# An antibody Fv against a Mesorhizobium MIR domain-containing protein

The binder covers a surface built mainly from β-strands, bordered by a short helical stretch and a loop. On this part of the target, a MIR domain-containing protein from Mesorhizobium, nonpolar side chains lie among charged ones and exposed backbone groups.

Target sequence: MGNFKVEMMDGDAVLKSTEVQSNSDVQAAKSAVTKPVEPGRAGNGSWLRVTHIASGRTSQFRFA

Starting Fv: VH: QVQLPESGPRLVKPSETLSLTCSVSGESISNSRLSWTWIRQHPGKGLEWIGNIYGFGIAFYSPSLKTRLTISIDTSKNQFYLRLNSATAADTAVYYCARGRLRGIGRRLIILGLAVWGQGTTVTVSS VL: DIVMTQSPLSLPVTPGEPASISCRSSQSLKNEIGINLLDWYLQKPGQSPQLLIYLASNRASGVPDRFSGSGSGTYFTLKISRVEAEDVGVYYCMQDLQFESTFGQGTKVEIK

Residues are numbered sequentially along each chain. Antibody residues are marked heavy or light, and the others belong to the target. All structures and effects described here come from a model's prediction of the interface, not from measurement.

At the start, heavy CDR-H2 lies over target Met8, Leu15 and the loop from Val33 to Lys35. CDR-H3 pairs with the backbone of Val14, while light CDR-L3 meets the strand from Lys16 to Thr18. Each trial is compared with the baseline, the best design up to that point.

## Heavy Leu109Pro

Heavy Leu109Pro is predicted to destabilize the complex. In CDR-H3, the leucine rests against target Asp10, Ala13 and Leu15 and makes a backbone hydrogen bond with Val14. Proline has no amide hydrogen and restricts the backbone, so it probably suits this strand pairing poorly. The variant cannot be placed reliably on the target, leaving that explanation an inference.

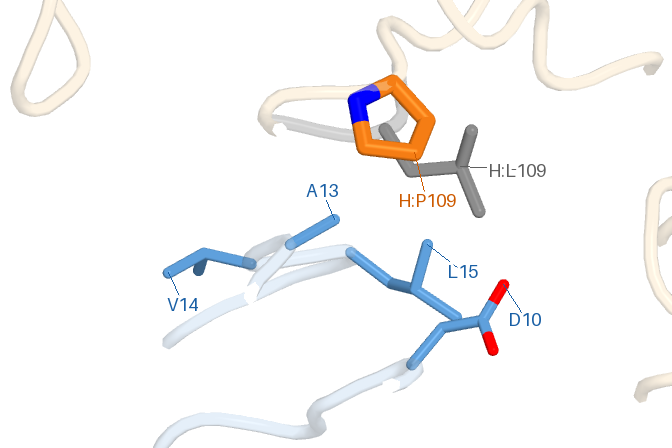
Heavy Leu109Pro beside target Asp10, Ala13, Val14 and Leu15, with the old side chain gray, the new one orange and target residues blue. Here and below, any dashes link polar atoms that lie close in one sampled model; some don't hold up in repeat predictions, and the text doesn't count them.

## Light Asp96Trp/Phe99Ser

With light Asp96Trp/Phe99Ser, predicted affinity is far lower. In CDR-L3, Asp96 holds target Lys16 through a salt bridge and a backbone hydrogen bond, while Phe99 contacts Met8, Lys16, Ser17, Thr18 and Ala32. The mutations remove both a complementary charge and a broad nonpolar surface. No dependable binding geometry emerges, and their effects cannot be separated.

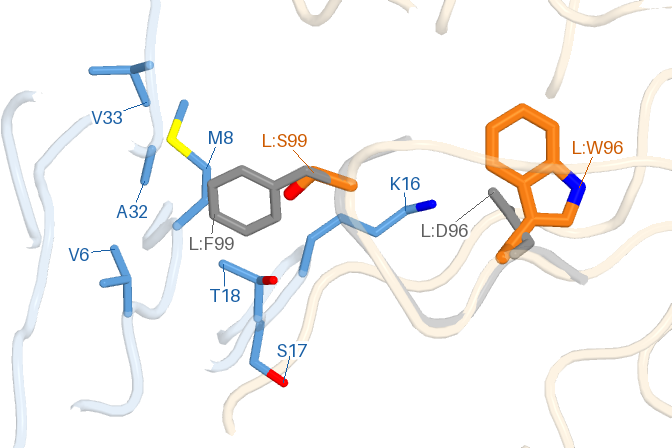
Light Asp96Trp/Phe99Ser laid onto the earlier design's pose, near target Met8, Lys16, Ser17, Thr18 and Ala32.

## Heavy Ile58Val

Heavy Ile58Val leaves computed binding about the same. This CDR-H2 isoleucine touches target Met8, Lys35 and Phe63. The shorter valine keeps both nonpolar partners but loses Lys35, while heavy Lys66 in the framework gains a contact with Thr34. The extra carbon of isoleucine appears dispensable.

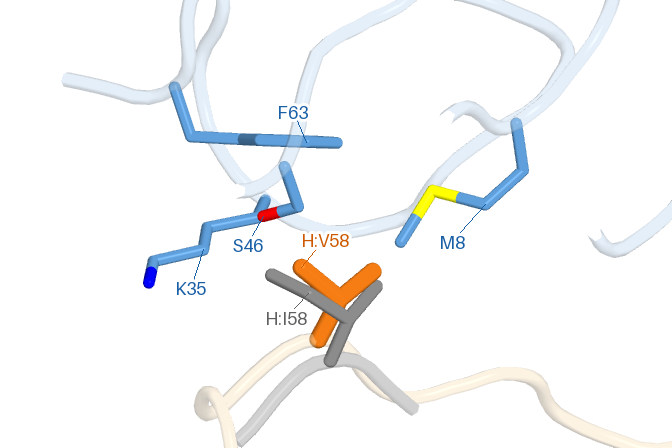
Heavy Ile58Val among target Met8, Lys35, Ser46 and Phe63.

## Heavy Ile58Tyr

Predicted affinity is essentially unchanged by heavy Ile58Tyr. The ring retains the contacts with target Met8, Lys35 and Phe63 and also reaches Ser46. The site thus seems to accept side chains of quite different sizes, without rewarding added bulk.

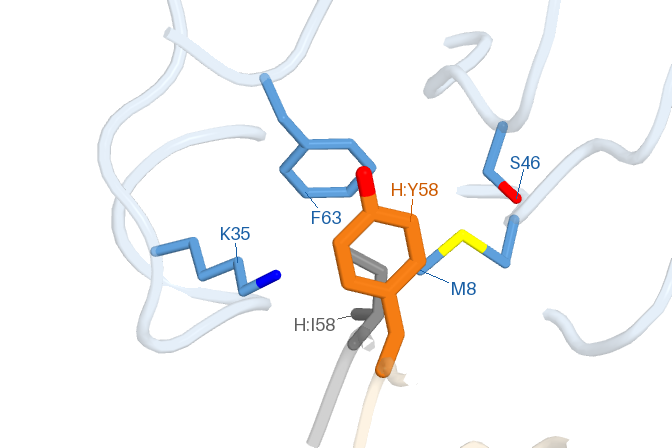
Heavy Ile58Tyr with target Met8, Lys35, Ser46 and Phe63.

## Heavy Arg108Val/light Phe99Ser

Heavy Arg108Val/light Phe99Ser comes out behind in the prediction. Arg108 in CDR-H3 lies against target Val14, and serine again replaces the widely contacting light-chain ring. The position of this variant on the target is uncertain. Losing the ring is a plausible cause, but the accompanying valine prevents a firm assignment.

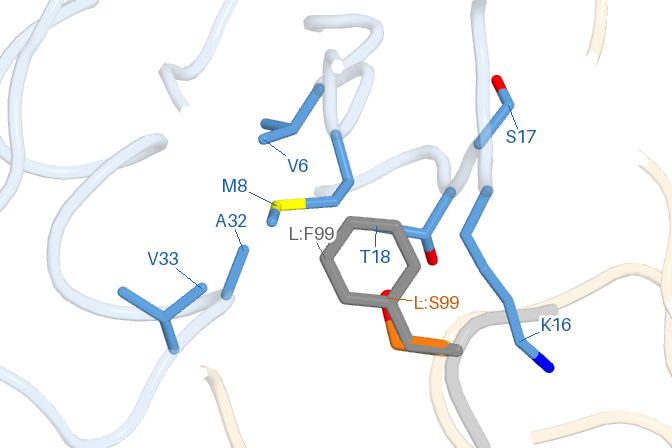
Light Phe99Ser near target Val6, Met8, Lys16, Ser17, Thr18 and Ala32.

## Light Phe99Val

Computed binding goes down with light Phe99Val alone. Valine remains hydrophobic, but is probably too short to span the space between target Met8, the Lys16 to Thr18 strand and helical Ala32. The model again gives no trustworthy arrangement of the complex. Nonpolar character by itself does not seem sufficient here.

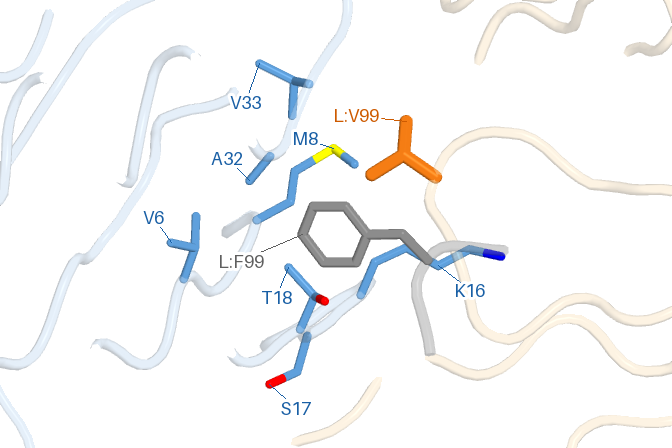
Light Phe99Val with target Met8, Lys16, Ser17, Thr18 and Ala32.

## Heavy Tyr61Phe

Heavy Tyr61Phe comes out level with the baseline in the prediction. Either ring at this CDR-H2 position lies against Thr34 in the target loop. The hydroxyl is the only difference between them and appears to contribute little.

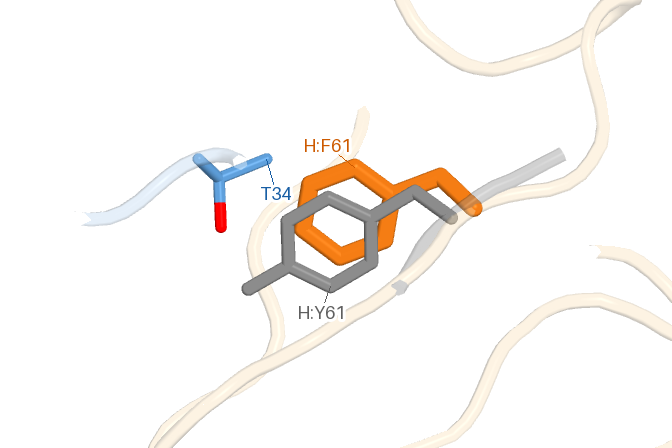
Heavy Tyr61Phe next to target Thr34.

## Heavy Ile111Glu

Heavy Ile111Glu has no appreciable effect on predicted stability. The CDR-H3 isoleucine only grazes target Lys16, as does the glutamate. Although the new charge is opposite to the lysine's, no salt bridge appears, so proximity alone seems to offer little.

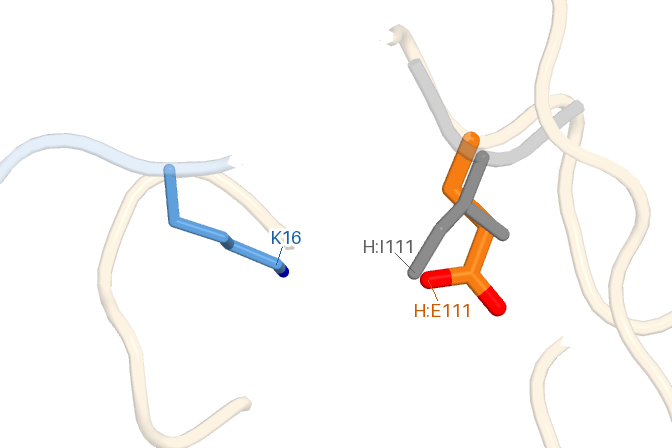
Heavy Ile111Glu near target Lys16.

## Light Glu32Asp

Predicted affinity is higher with light Glu32Asp, which joins the baseline. The mutation shortens a CDR-L1 side chain while keeping its negative charge. Neither residue touches the target consistently, so the contacts do not explain the gain.

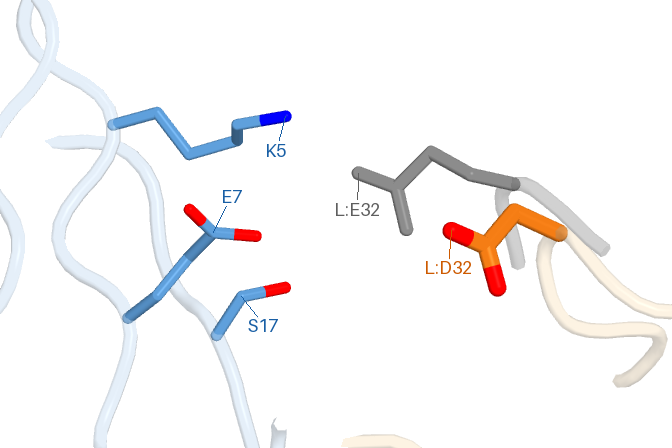
Light Glu32Asp with target Lys5, Glu7 and Ser17.

## Heavy Gly55His/Phe60Leu

Heavy Gly55His/Phe60Leu is predicted to stabilize the complex greatly, and both CDR-H2 mutations are carried forward. Gly55 has no lasting target contact, whereas histidine brushes Asp10. At heavy position 60, phenylalanine contacts target Met8 and Val33, while leucine keeps Met8 and exchanges Val33 for Lys16.

The neighbors respond as well. Heavy Tyr54 gains target Met8 and heavy Phe56 gains Asp10, although heavy Arg33 loses its salt bridge to that aspartate. This suggests that the loop settles into a better fit, worth more than the lost ion pair. The trial cannot divide the credit between the mutations.

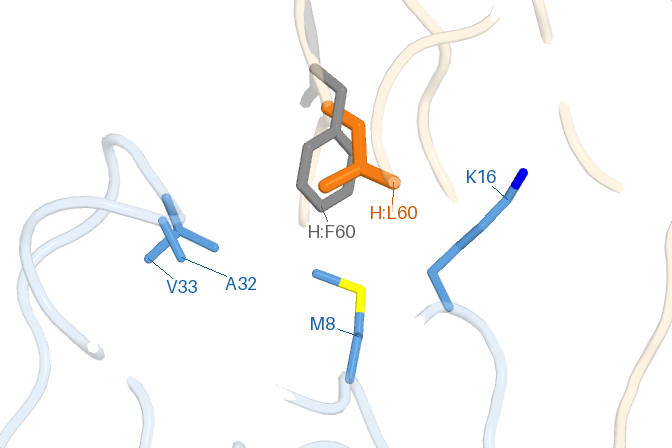
Heavy Phe60Leu among target Met8, Lys16, Ala32 and Val33.

## Heavy Leu60Ala/Tyr61Gln

Computed binding falls sharply with heavy Leu60Ala/Tyr61Gln. Alanine reaches neither target Met8 nor Lys16, and heavy Phe56 loses its contact with Asp10. Glutamine still meets Thr34, as tyrosine does. The contacts point toward the missing leucine, though loss of the adjacent ring may also matter.

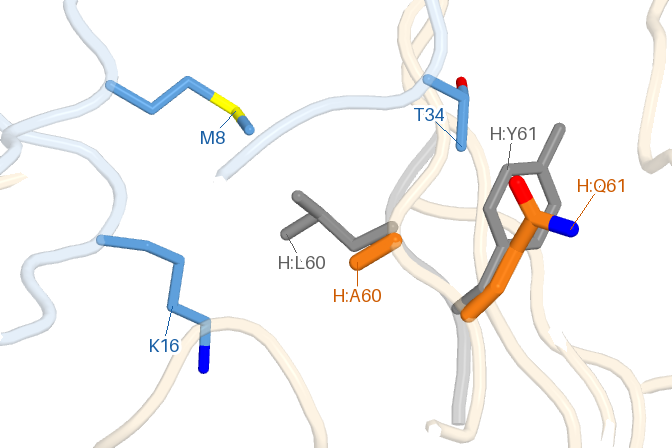
Heavy Leu60Ala/Tyr61Gln with target Met8, Lys16 and Thr34.

## Heavy Tyr54Leu

Heavy Tyr54Leu lowers predicted affinity. The CDR-H2 tyrosine spans target Met8 and Leu15, but leucine reaches only Leu15, and heavy Leu60 also loses Lys16. A broad ring probably covers these two nonpolar target residues better than a shorter, branched chain can.

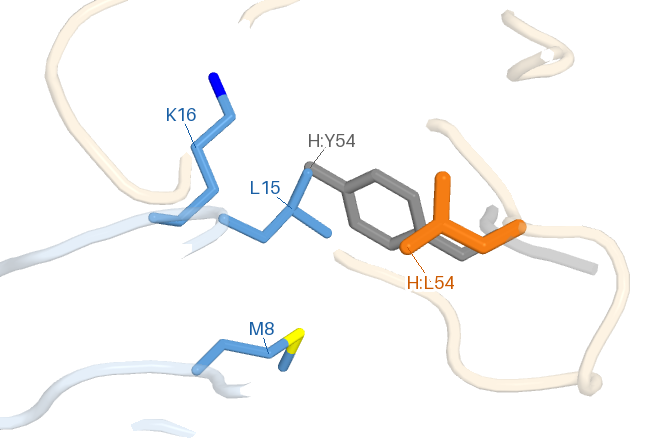
Heavy Tyr54Leu beside target Met8, Leu15 and Lys16.

## Heavy Leu60Tyr

Heavy Leu60Tyr comes out far behind in the prediction. Tyrosine keeps target Met8 but loses Lys16. Elsewhere, heavy Tyr54 loses Met8, heavy Phe56 loses Asp10, and light Phe99 loses a contact it has with Val6 in the baseline. The larger, hydroxyl-bearing ring may crowd the site and disturb both chains. Phenylalanine occupies this position at the start, so a ring can fit, at least alongside heavy Gly55.

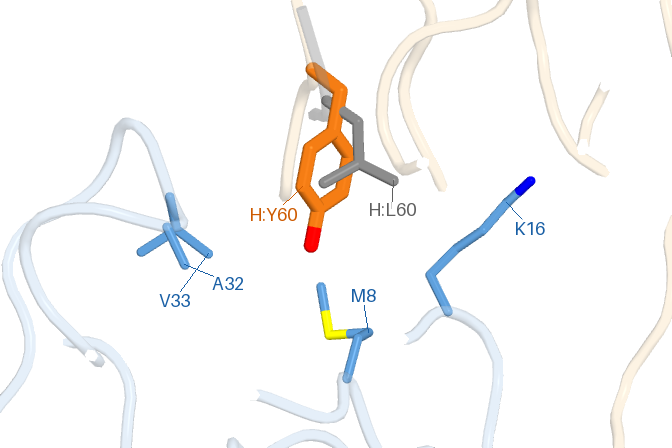
Heavy Leu60Tyr with target Met8, Lys16, Ala32 and Val33.

## Light Phe99Ile

Light Phe99Ile is predicted to destabilize the complex severely. Isoleucine retains target Ser17 and Thr18 but gives up Val6, Met8, Lys16 and Ala32. As with valine, a β-branched side chain seems unable to match the reach and flat face of the ring.

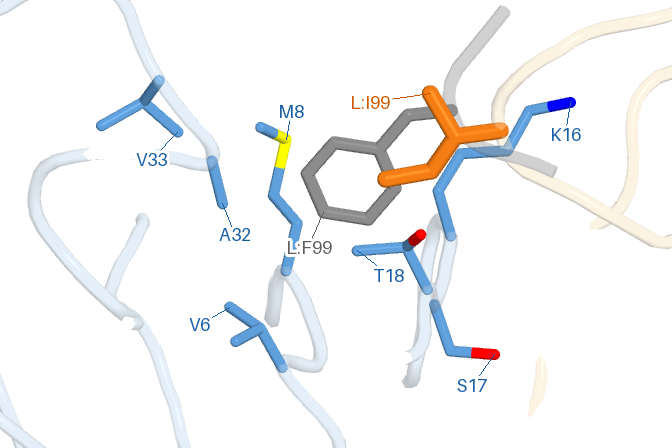
Light Phe99Ile among target Val6, Met8, Lys16, Ser17, Thr18 and Ala32.

## Heavy His55Gly

Restoring glycine through heavy His55Gly sends computed binding far down. The faint contact with target Asp10 disappears, and heavy Tyr54 loses Leu15, heavy Phe56 loses Asp10 and heavy Leu60 loses Lys16. Because the leucine stays in place, this trial shows that histidine matters in its own right in this background. It may act by shaping CDR-H2, which glycine would leave more flexible.

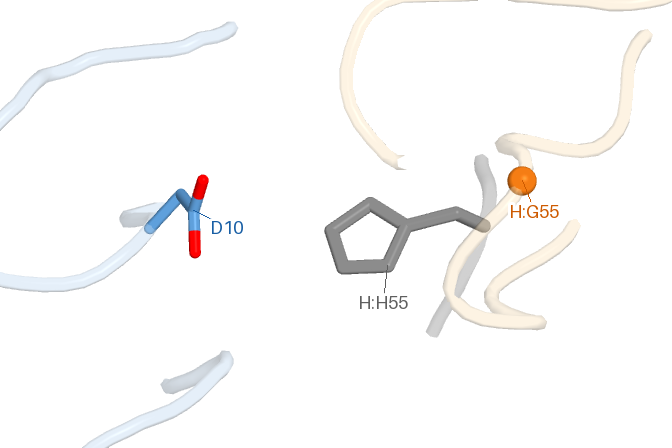
Heavy His55Gly near target Asp10.

## Light Gln98Gly

Light Gln98Gly comes out ahead in the prediction and enters the baseline. Both residues at this CDR-L3 position make a backbone hydrogen bond with target Lys16, so the glutamine side chain is not needed for it. Glycine might let the loop sit more comfortably, but the unchanged contact does not account for the improvement.

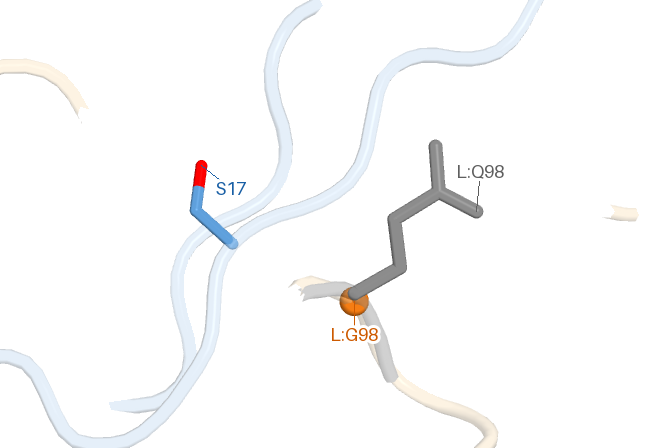
Light Gln98Gly next to target Ser17.

## Heavy Arg108Tyr

Computed binding holds roughly steady with heavy Arg108Tyr. Tyrosine lies against target Val14 just as arginine does, suggesting that this contact needs some nonpolar surface but no positive charge. The baseline keeps arginine.

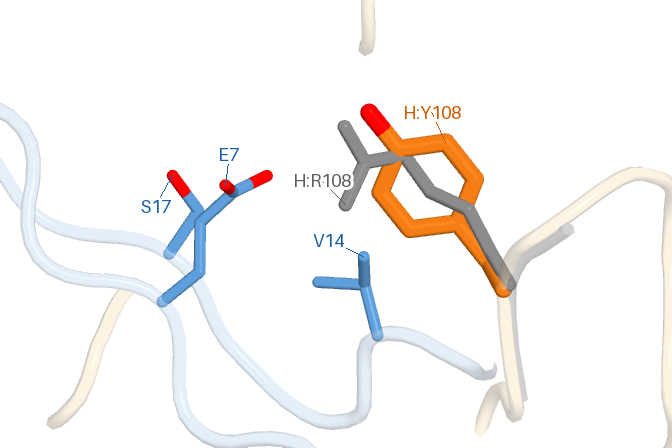
Heavy Arg108Tyr with target Glu7, Val14 and Ser17.

## The resulting design

The best design combines heavy Gly55His/Phe60Leu with light Glu32Asp/Gln98Gly. Its predicted affinity is far higher than that of the starting Fv, and its interface is modelled with confidence.

Final Fv: VH: QVQLPESGPRLVKPSETLSLTCSVSGESISNSRLSWTWIRQHPGKGLEWIGNIYHFGIALYSPSLKTRLTISIDTSKNQFYLRLNSATAADTAVYYCARGRLRGIGRRLIILGLAVWGQGTTVTVSS VL: DIVMTQSPLSLPVTPGEPASISCRSSQSLKNDIGINLLDWYLQKPGQSPQLLIYLASNRASGVPDRFSGSGSGTYFTLKISRVEAEDVGVYYCMQDLGFESTFGQGTKVEIK

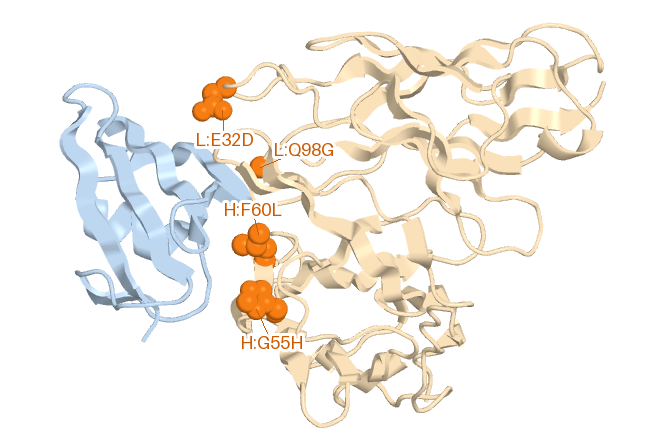
The whole final complex, with the target pale blue, the binder pale orange and side chains that differ from the start as orange spheres.

## What this target wants from a binder

The predictions favor closely fitted nonpolar packing around target Met8 and Leu15. They prefer tyrosine to leucine at heavy 54, a medium-sized leucine paired with heavy His55 at heavy 60, and phenylalanine at light 99, where it links the target's strands to Ala32. Heavy Phe56 adds to this cover, though it is never varied.

Backbone hydrogen bonds flank that packing. Heavy Arg107 and Leu109 pair with target Val14, while light Asp96 and Gly98 engage Lys16, with Asp96 also supplying a salt bridge that is untested in isolation. Glycine at light 98 and aspartate at light 32 are favored for reasons the contacts leave open. Heavy 58, 61, 108 and 111 are more forgiving, accepting the single substitutions tried without predicted gain.

The predictions argue against proline at heavy 109, glycine at heavy 55 alongside Leu60, small or β-branched residues at light 99, and tyrosine or, less certainly, alanine at heavy 60.